# Reading a Nanobody Interface on a DUF4252 Protein

## The target and its site

The target is a DUF4252 domain-containing protein from Bacteroidota, shown here as what may be a single domain. The binder is a nanobody, which meets its target mainly through three loops.

Target sequence: MAIRKSKEKKLQVQDTLENVREKSMSALNQGGFKKIENNDNLNQIRAKFNNFFVVGNIEIIFAKNDDGVDINLKSTANADNIFALFSSPNDKIMKSFTDNY

Starting nanobody: QVQLQESGGGLVQPGGSLRLSCAASGDTSGIIATGWYRQSPGKQRELVATILLGGTTYHVYSVKGRFTISRENAKNAWYLQMNSLKPEDTGVYYCHAAFRDYRESWGQGTQVTVSS

In silico complex, binder last:
Amino acid sequence: MAIRKSKEKKLQVQDTLENVREKSMSALNQGGFKKIENNDNLNQIRAKFNNFFVVGNIEIIFAKNDDGVDINLKSTANADNIFALFSSPNDKIMKSFTDNY
Amino acid sequence: QVQLQESGGGLVQPGGSLRLSCAASGDTSGIIATGWYRQSPGKQRELVATILLGGTTYHVYSVKGRFTISRENAKNAWYLQMNSLKPEDTGVYYCHAAFRDYRESWGQGTQVTVSS
Repeated sequence: MAIRKSKEKKLQVQDTLENVREKSMSALNQGGFKKIENNDNLNQIRAKFNNFFVVGNIEIIFAKNDDGVDINLKSTANADNIFALFSSPNDKIMKSFTDNY
Repeated sequence: QVQLQESGGGLVQPGGSLRLSCAASGDTSGIIATGWYRQSPGKQRELVATILLGGTTYHVYSVKGRFTISRENAKNAWYLQMNSLKPEDTGVYYCHAAFRDYRESWGQGTQVTVSS
């Protein structure tokens, strides 16, 4: 079985929950994520990020607060020995979302 | 940055052979994986073969035993030897480079057509 590792990141944005969700969906599409699953009841979006070098997923949980919205990101990726020379695959997954938001 | 240029494509009969070459120019430092992808009409681009900086290779199952990837570091070049070609190998072949941070560079593509 492949070993899986996770990384978490929190963003704070001054925007409405509706706009944050919309921008997040757009960023996922632009970032090459697939099988995007939106769960409104949990304020959650999940998506896959798979290519030959990176096999993983991202989970996004939104929390509304007085100053806007917290975006809680959790990426999970398989570690693989053949890619030991590459940087963290979780960093790639995170950057693929945040660069497009 | 890095520019990639393919050569060696063409028309060949089933059972024939072709050798694709990719020449890299510009700043090639930081490349840790090089390879070949192909795209058939109406299909998504797929990995054909890759070779890692340490020499480890991977070939997709459909070409294993028929295609061989190699790299010539002194020339910043890599090659795909394609033997026992089949009509299903027809497509546009792209050379590819990946960097440590997963940035990618792509060539323009070279047509390979296998037809009787």

The target's site is largely greasy: Phe52, Phe53 and Val54 lie near Ile82, Phe83, Leu85 and Phe86. Beside them sit polar Ser87 and Ser88, then a helix carrying Pro89, Asp91, Lys92 and Lys95. Every structure and every binding outcome below is computed, not measured. Each mutant is compared with the template, the best design so far.

## Positions 58, 102 and 32, across the three loops

In the template, second-loop Tyr58 packs on the target's Phe52. Third-loop Tyr102 packs on target residues Phe53, Val54, Phe86, Ser87, Pro89 and Lys92, and its side chain hydrogen-bonds to the backbone of Ser87. Rate tyrosine 58 to phenylalanine plus tyrosine 102 to arginine as positive, negative or null for predicted affinity.

Negative, most likely. The mutant is predicted to bind worse, and the template stays. Neither new side chain is placed reliably, so no new contacts can be read. Arginine may suffer from bringing positive charge near the target's Lys92, but the two replacements are not separated.

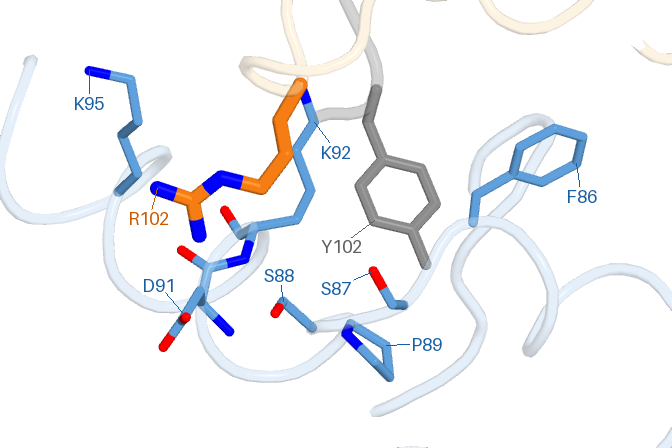
Tyrosine 102 to arginine, with the old side chain gray, the new one orange and target residues including Ser87, Pro89 and Lys92 blue. These views use one predicted model apiece and draw its polar contacts as dashes; only those that persist from model to model count as bonds in the text.

First-loop Ile32 packs on the target's Leu85 and Phe86, while Tyr102 holds the contacts just described. Is predicted affinity up, down or flat with isoleucine 32 to leucine and tyrosine 102 to phenylalanine?

Down. The mutant is modelled as a worse binder, so the template is kept. The model gives no trustworthy position for either residue. Phenylalanine keeps the ring but cannot make tyrosine's side-chain hydrogen bond, a plausible part of the loss; leucine's share is unknown.

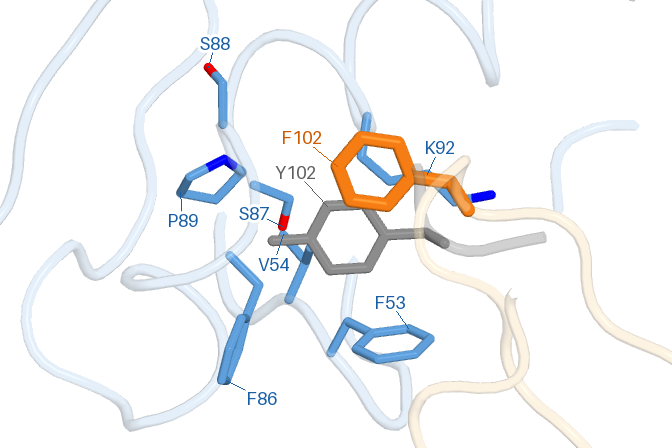
Tyrosine 102 to phenylalanine, beside target residues Phe53, Phe86, Ser87 and Lys92.

Now take position 32 alone, where Ile32 touches the target's Leu85 and Phe86. Would swapping the template for the isoleucine 32 to methionine mutant improve predicted binding?

Yes, an improvement, and the mutant becomes the template. Met32 touches the same two residues, while the binder's Ala33 and Ala98 lose their contact with Phe86. The contacts therefore don't explain the gain; methionine's longer, more flexible chain may simply suit this greasy patch.

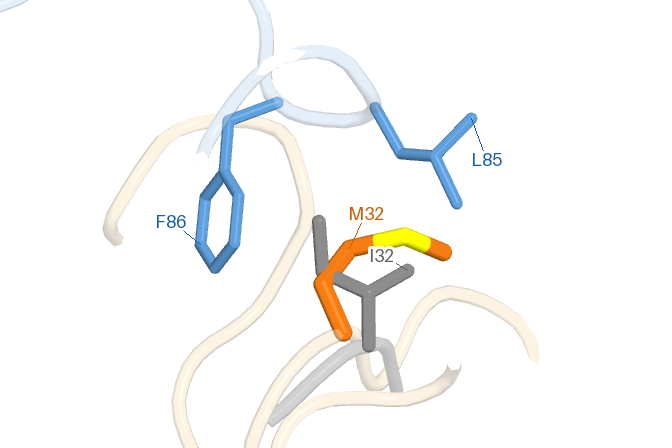
Isoleucine 32 to methionine, beside target residues Leu85 and Phe86.

Tyr58 still packs on the target's Phe52. How is predicted binding affected by tyrosine 58 to leucine, made alone?

Negatively: the mutant ranks worse and is set aside. Yet Leu58 keeps Phe52 and adds the target's Ile82, and the binder's Ala98 regains Phe86. More contacts do not mean a better prediction here. Perhaps the missing piece is the aromatic ring that tyrosine offers Phe52.

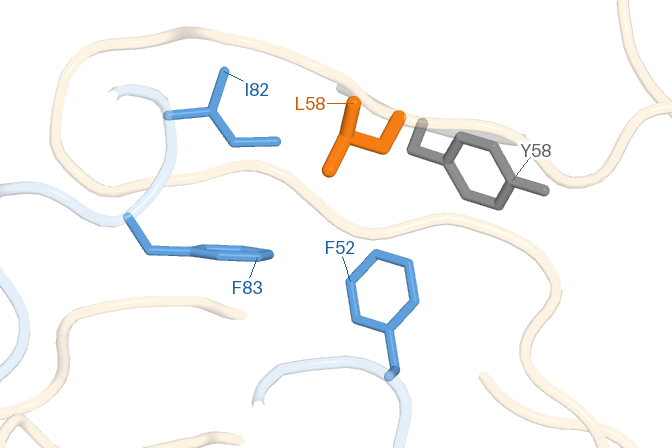
Tyrosine 58 to leucine, beside target residues Phe52, Ile82 and Phe83.

## The middle of the third loop

The side chain of Arg100 hydrogen-bonds to the backbone of the target's Leu85 and packs on Phe86, while its own backbone hydrogen-bonds with Ser87. What happens to predicted affinity when arginine 100 to lysine is introduced?

It falls, and by a large margin, so the template is unchanged. Lys100 has no dependable modelled position. Both residues are positively charged, so charge alone is not the answer; arginine's larger head group, with more hydrogen-bonding capacity, is the likelier difference.

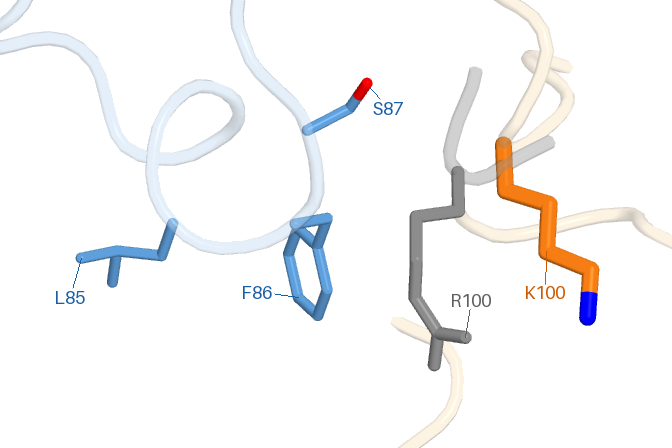
Arginine 100 to lysine, beside target residues Leu85, Phe86 and Ser87.

Next to it, Ala98 packs on the target's Phe53, and Phe99 only grazes Phe86. Does the binder bind better, by prediction, with alanine 98 to methionine and phenylalanine 99 to tyrosine?

Yes, better, and this mutant is the new template. Met98 now packs on both Phe53 and Phe86, while Tyr99 makes the same slight contact as before. The added greasy reach at 98 is a reasonable explanation, though the pair was only tested together.

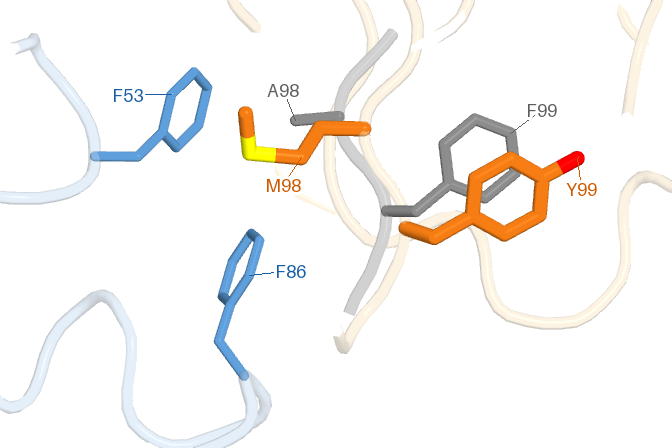
Alanine 98 to methionine and phenylalanine 99 to tyrosine, beside target residues Phe53 and Phe86.

## The second loop and its neighbors

Second-loop Leu52 packs on the target's Phe83, and Tyr102 keeps its broad contacts and its bond to Ser87. Rate leucine 52 to isoleucine with tyrosine 102 to phenylalanine for predicted affinity: positive, negative or null?

Negative, most likely, and strongly so; the template holds. Neither residue can be placed with confidence. Losing the hydrogen bond at 102 again fits the result, but isoleucine's different shape at 52 could also contribute.

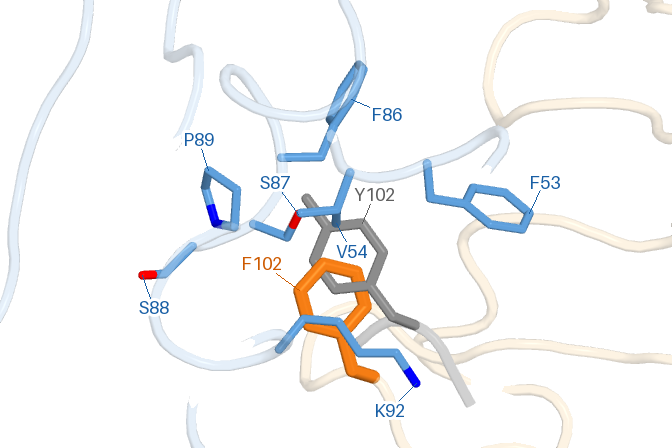
Tyrosine 102 to phenylalanine, beside target residues Val54, Phe86, Ser87 and Pro89.

Thr50, also in the second loop, packs on the target's Phe52. With threonine 50 to alanine and tyrosine 102 to serine, does predicted affinity go up, down or stay flat?

Down, far down, and the template remains. The mutant yields no reliable contacts at either position. Both new side chains are smaller, and serine in particular gives up the whole ring that covered Phe53, Phe86 and Pro89, a likely cost.

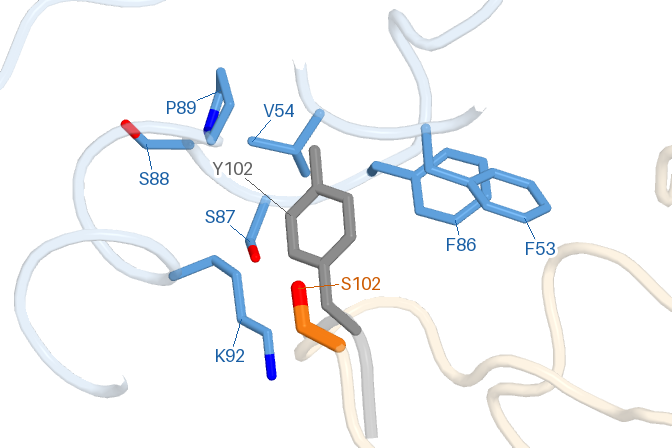
Tyrosine 102 to serine, laid onto the template's pose beside target residues Phe53, Phe86, Ser87 and Pro89.

Tyr99 barely meets the target's Phe86; Tyr102 is as before. Would swapping the template for a mutant with tyrosine 99 to serine and tyrosine 102 to asparagine improve the predicted binder?

No, a setback, and a large one. The template is retained, and the new residues have no clear placement. Asparagine can hydrogen-bond but has no aromatic ring, which suggests polarity alone cannot replace tyrosine at 102. The effect of serine at 99 stays unresolved.

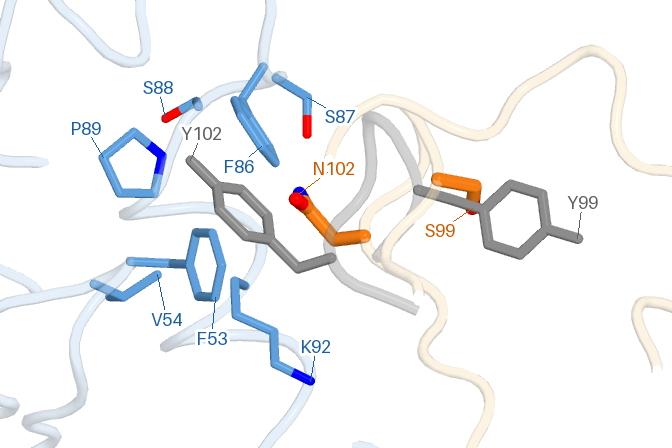
Tyrosine 99 to serine and tyrosine 102 to asparagine, laid onto the template's pose beside target residues Phe53, Phe86, Ser87 and Lys92.

First-loop Ala33 packs on the target's Phe53, and Leu52 on Phe83. How is predicted binding affected by alanine 33 to threonine and leucine 52 to phenylalanine?

Negatively, and severely; the template carries on. Neither side chain finds a position worth trusting. Both replacements are bulkier than what they replace, so crowding is a fair guess, without saying which one matters more.

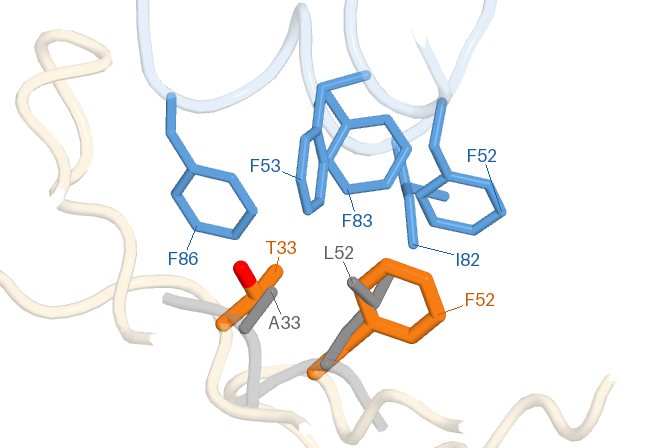
Alanine 33 to threonine and leucine 52 to phenylalanine, beside target residues Phe53, Ile82 and Phe83.

Met32 packs on the target's Phe86, with Tyr102 unchanged. What happens to predicted affinity with methionine 32 to glutamine and tyrosine 102 to isoleucine?

Affinity falls steeply, and the template survives. No contacts can be assigned to the new pair. The chemistry is swapped the wrong way at both places: a polar group faces greasy Phe86, and isoleucine offers neither ring nor side-chain hydrogen bond. Either could be to blame.

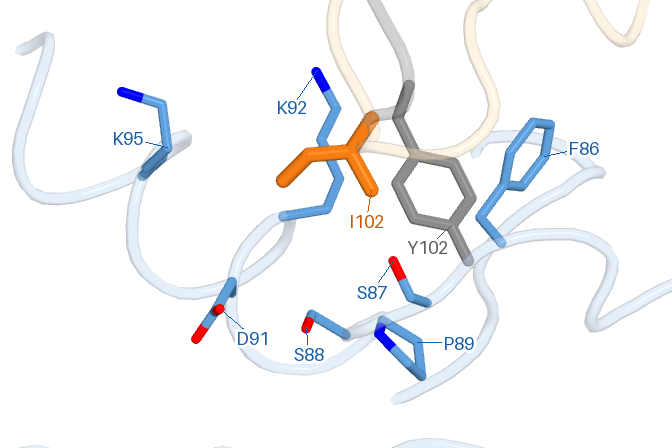
Tyrosine 102 to isoleucine, beside target residues Phe86, Ser87, Pro89 and Lys92.

Met98 packs on the target's Phe53 and Phe86. Does the binder bind better, by prediction, with methionine 98 to tryptophan as the only change?

No, much worse, and the template stands. Trp98 has no settled position. Since this mutant isolates the position, the loss belongs to tryptophan, probably because it is too large and rigid where flexible methionine fits.

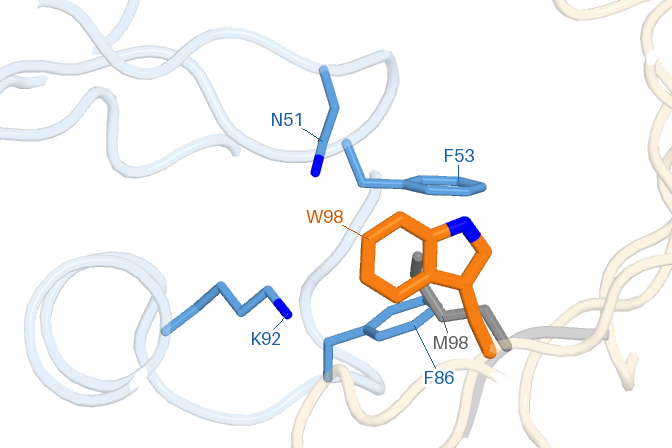
Methionine 98 to tryptophan, beside target residues Asn51, Phe53, Phe86 and Lys92.

Tyr58 packs on the target's Phe52, and Tyr102 spans Phe53 to Lys92. Rate tyrosine 58 to valine with tyrosine 102 to histidine as positive, negative or null for predicted affinity.

Negative, most likely, and by a wide margin; the template is kept. The model commits to no position for either residue. Valine removes the ring facing Phe52, and histidine's ring is smaller than tyrosine's, so lost aromatic surface may explain the drop.

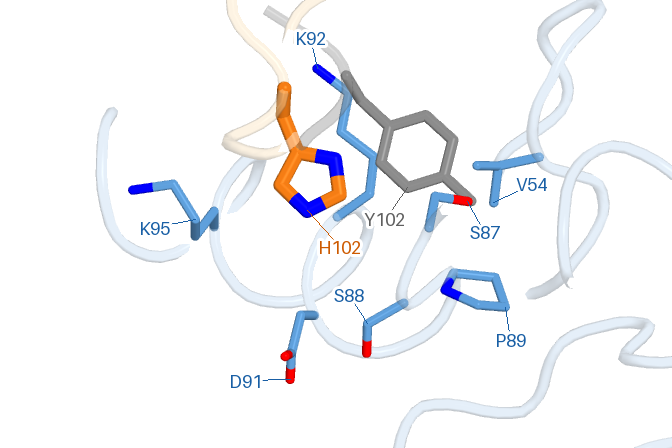
Tyrosine 102 to histidine, beside target residues Val54, Ser87, Pro89 and Lys92.

## The helix side, around Lys92

The same two tyrosines, with the same contacts, are now replaced by larger rings: tyrosine 58 to tryptophan and tyrosine 102 to tryptophan. Is predicted affinity up, down or flat?

Up, and this mutant becomes the template. Trp58 still packs on the target's Phe52. Trp102 loses its packing on Ser87 but gains Asp91, and its side chain hydrogen-bonds to Ser87 and to the backbone of Ser87 and Ser88. The binder's Glu104 also forms a salt bridge with Lys92. Larger aromatic surface that can still hydrogen-bond is a sensible explanation, shared between the two replacements.

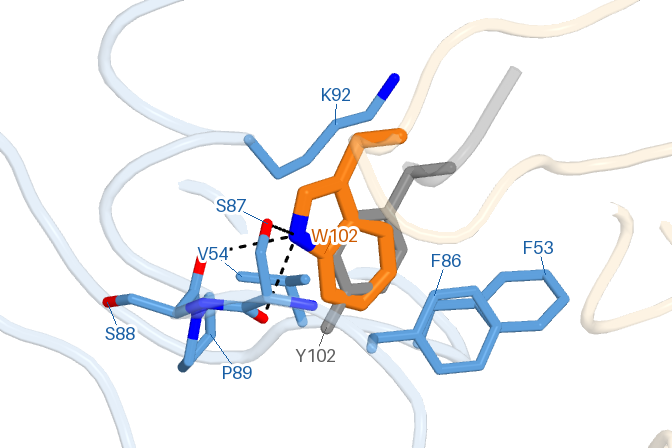
Tyrosine 102 to tryptophan, beside target residues Phe53, Phe86, Ser87, Ser88 and Lys92.

Asp101 lightly touches the target's Ser87 and Lys95, and Glu104 holds its salt bridge with Lys92. Would swapping the template for a mutant with aspartate 101 to histidine and glutamate 104 to leucine improve predicted binding?

No, a serious setback, and the template is unchanged. Neither new residue is confidently placed. The pair removes two negative charges facing target lysines, and leucine cannot form the salt bridge, so lost charge pairing is the natural suspect.

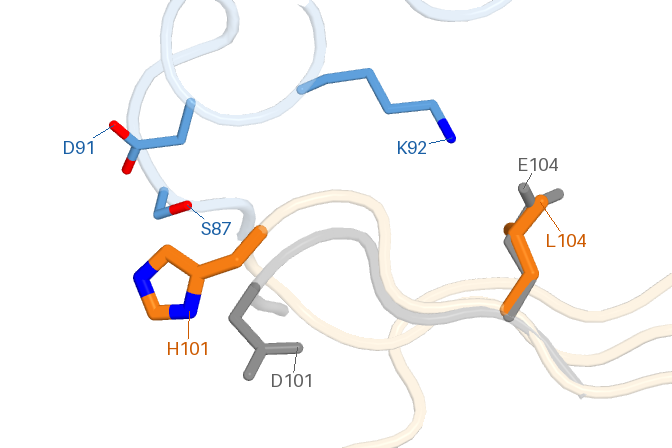
Aspartate 101 to histidine and glutamate 104 to leucine, laid onto the template's pose beside target residues Ser87, Asp91 and Lys92.

Met32 packs on the target's Leu85 and Phe86; Trp102 has the wide contacts and hydrogen bonds listed above. How is predicted binding affected by methionine 32 to isoleucine and tryptophan 102 to valine?

Negatively, and heavily; the template stays. The new pair has no dependable contacts. Valine is small, with neither ring nor side-chain hydrogen bond, which probably hurts. Isoleucine merely restores the starting residue at 32, but its share is not isolated.

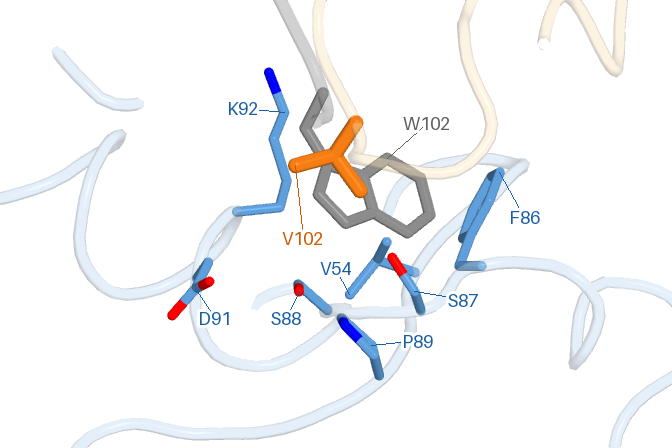
Tryptophan 102 to valine, beside target residues Val54, Phe86, Ser87, Asp91 and Lys92.

Leu52 packs on the target's Ile82 and Phe83, and Glu104 pairs with Lys92. What happens to predicted affinity with leucine 52 to phenylalanine and glutamate 104 to tryptophan?

Affinity falls sharply, and the template is not displaced. Neither ring is placed with any certainty. Tryptophan cannot replace glutamate's charge opposite Lys92, and phenylalanine may be too bulky at 52; the two effects remain tangled.

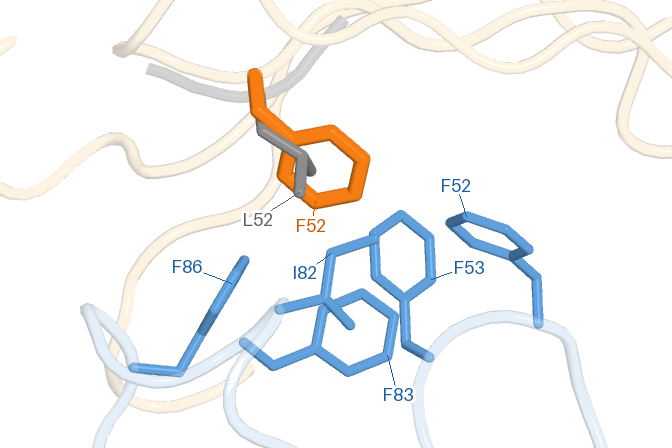
Leucine 52 to phenylalanine, laid onto the template's pose beside target residues Phe52, Ile82 and Phe83.

## What this target wants from a binder

The overall best design is therefore the mutant with Met32, Trp58, Met98, Tyr99 and Trp102. It is predicted to bind far better than the start, through an interface modelled with moderate confidence.

Best design: QVQLQESGGGLVQPGGSLRLSCAASGDTSGIMATGWYRQSPGKQRELVATILLGGTTWHVYSVKGRFTISRENAKNAWYLQMNSLKPEDTGVYYCHAMYRDWRESWGQGTQVTVSS

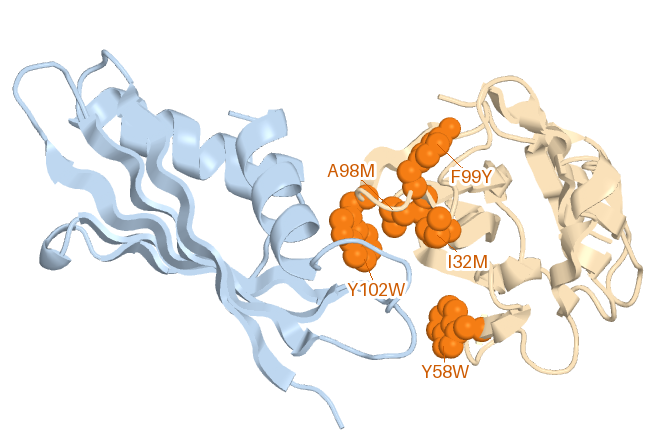
The whole complex, with the target pale blue, the binder pale orange and the side chains that differ from the start as orange spheres.

The predictions favor a binder that covers the target's greasy patch and anchors at its edges. The clearest lessons come from single replacements. Position 32 favors methionine over isoleucine against Leu85 and Phe86. Position 58 favors an aromatic ring over leucine against Phe52. Position 100 favors arginine, and even lysine is a poor substitute. Position 98 accepts methionine, which arrived with Tyr99, but not tryptophan.

Other lessons are less certain, because the replacements came in pairs. Position 102 seems to want a large aromatic side chain that can also hydrogen-bond near Ser87: tyrosine serves and tryptophan appears better, while charged, small, aliphatic or smaller-ring substitutes all sit in losing mutants. Glutamate at 104, and perhaps aspartate at 101, suit the lysines on the helix. Leucine at 52, alanine at 33 and threonine at 50 are best left alone until tested singly.

What to avoid, then, is extra bulk at 98, loss of the ring at 58 or 102, and loss of negative charge opposite Lys92. A longer contact list is no guarantee either, as leucine at 58 shows.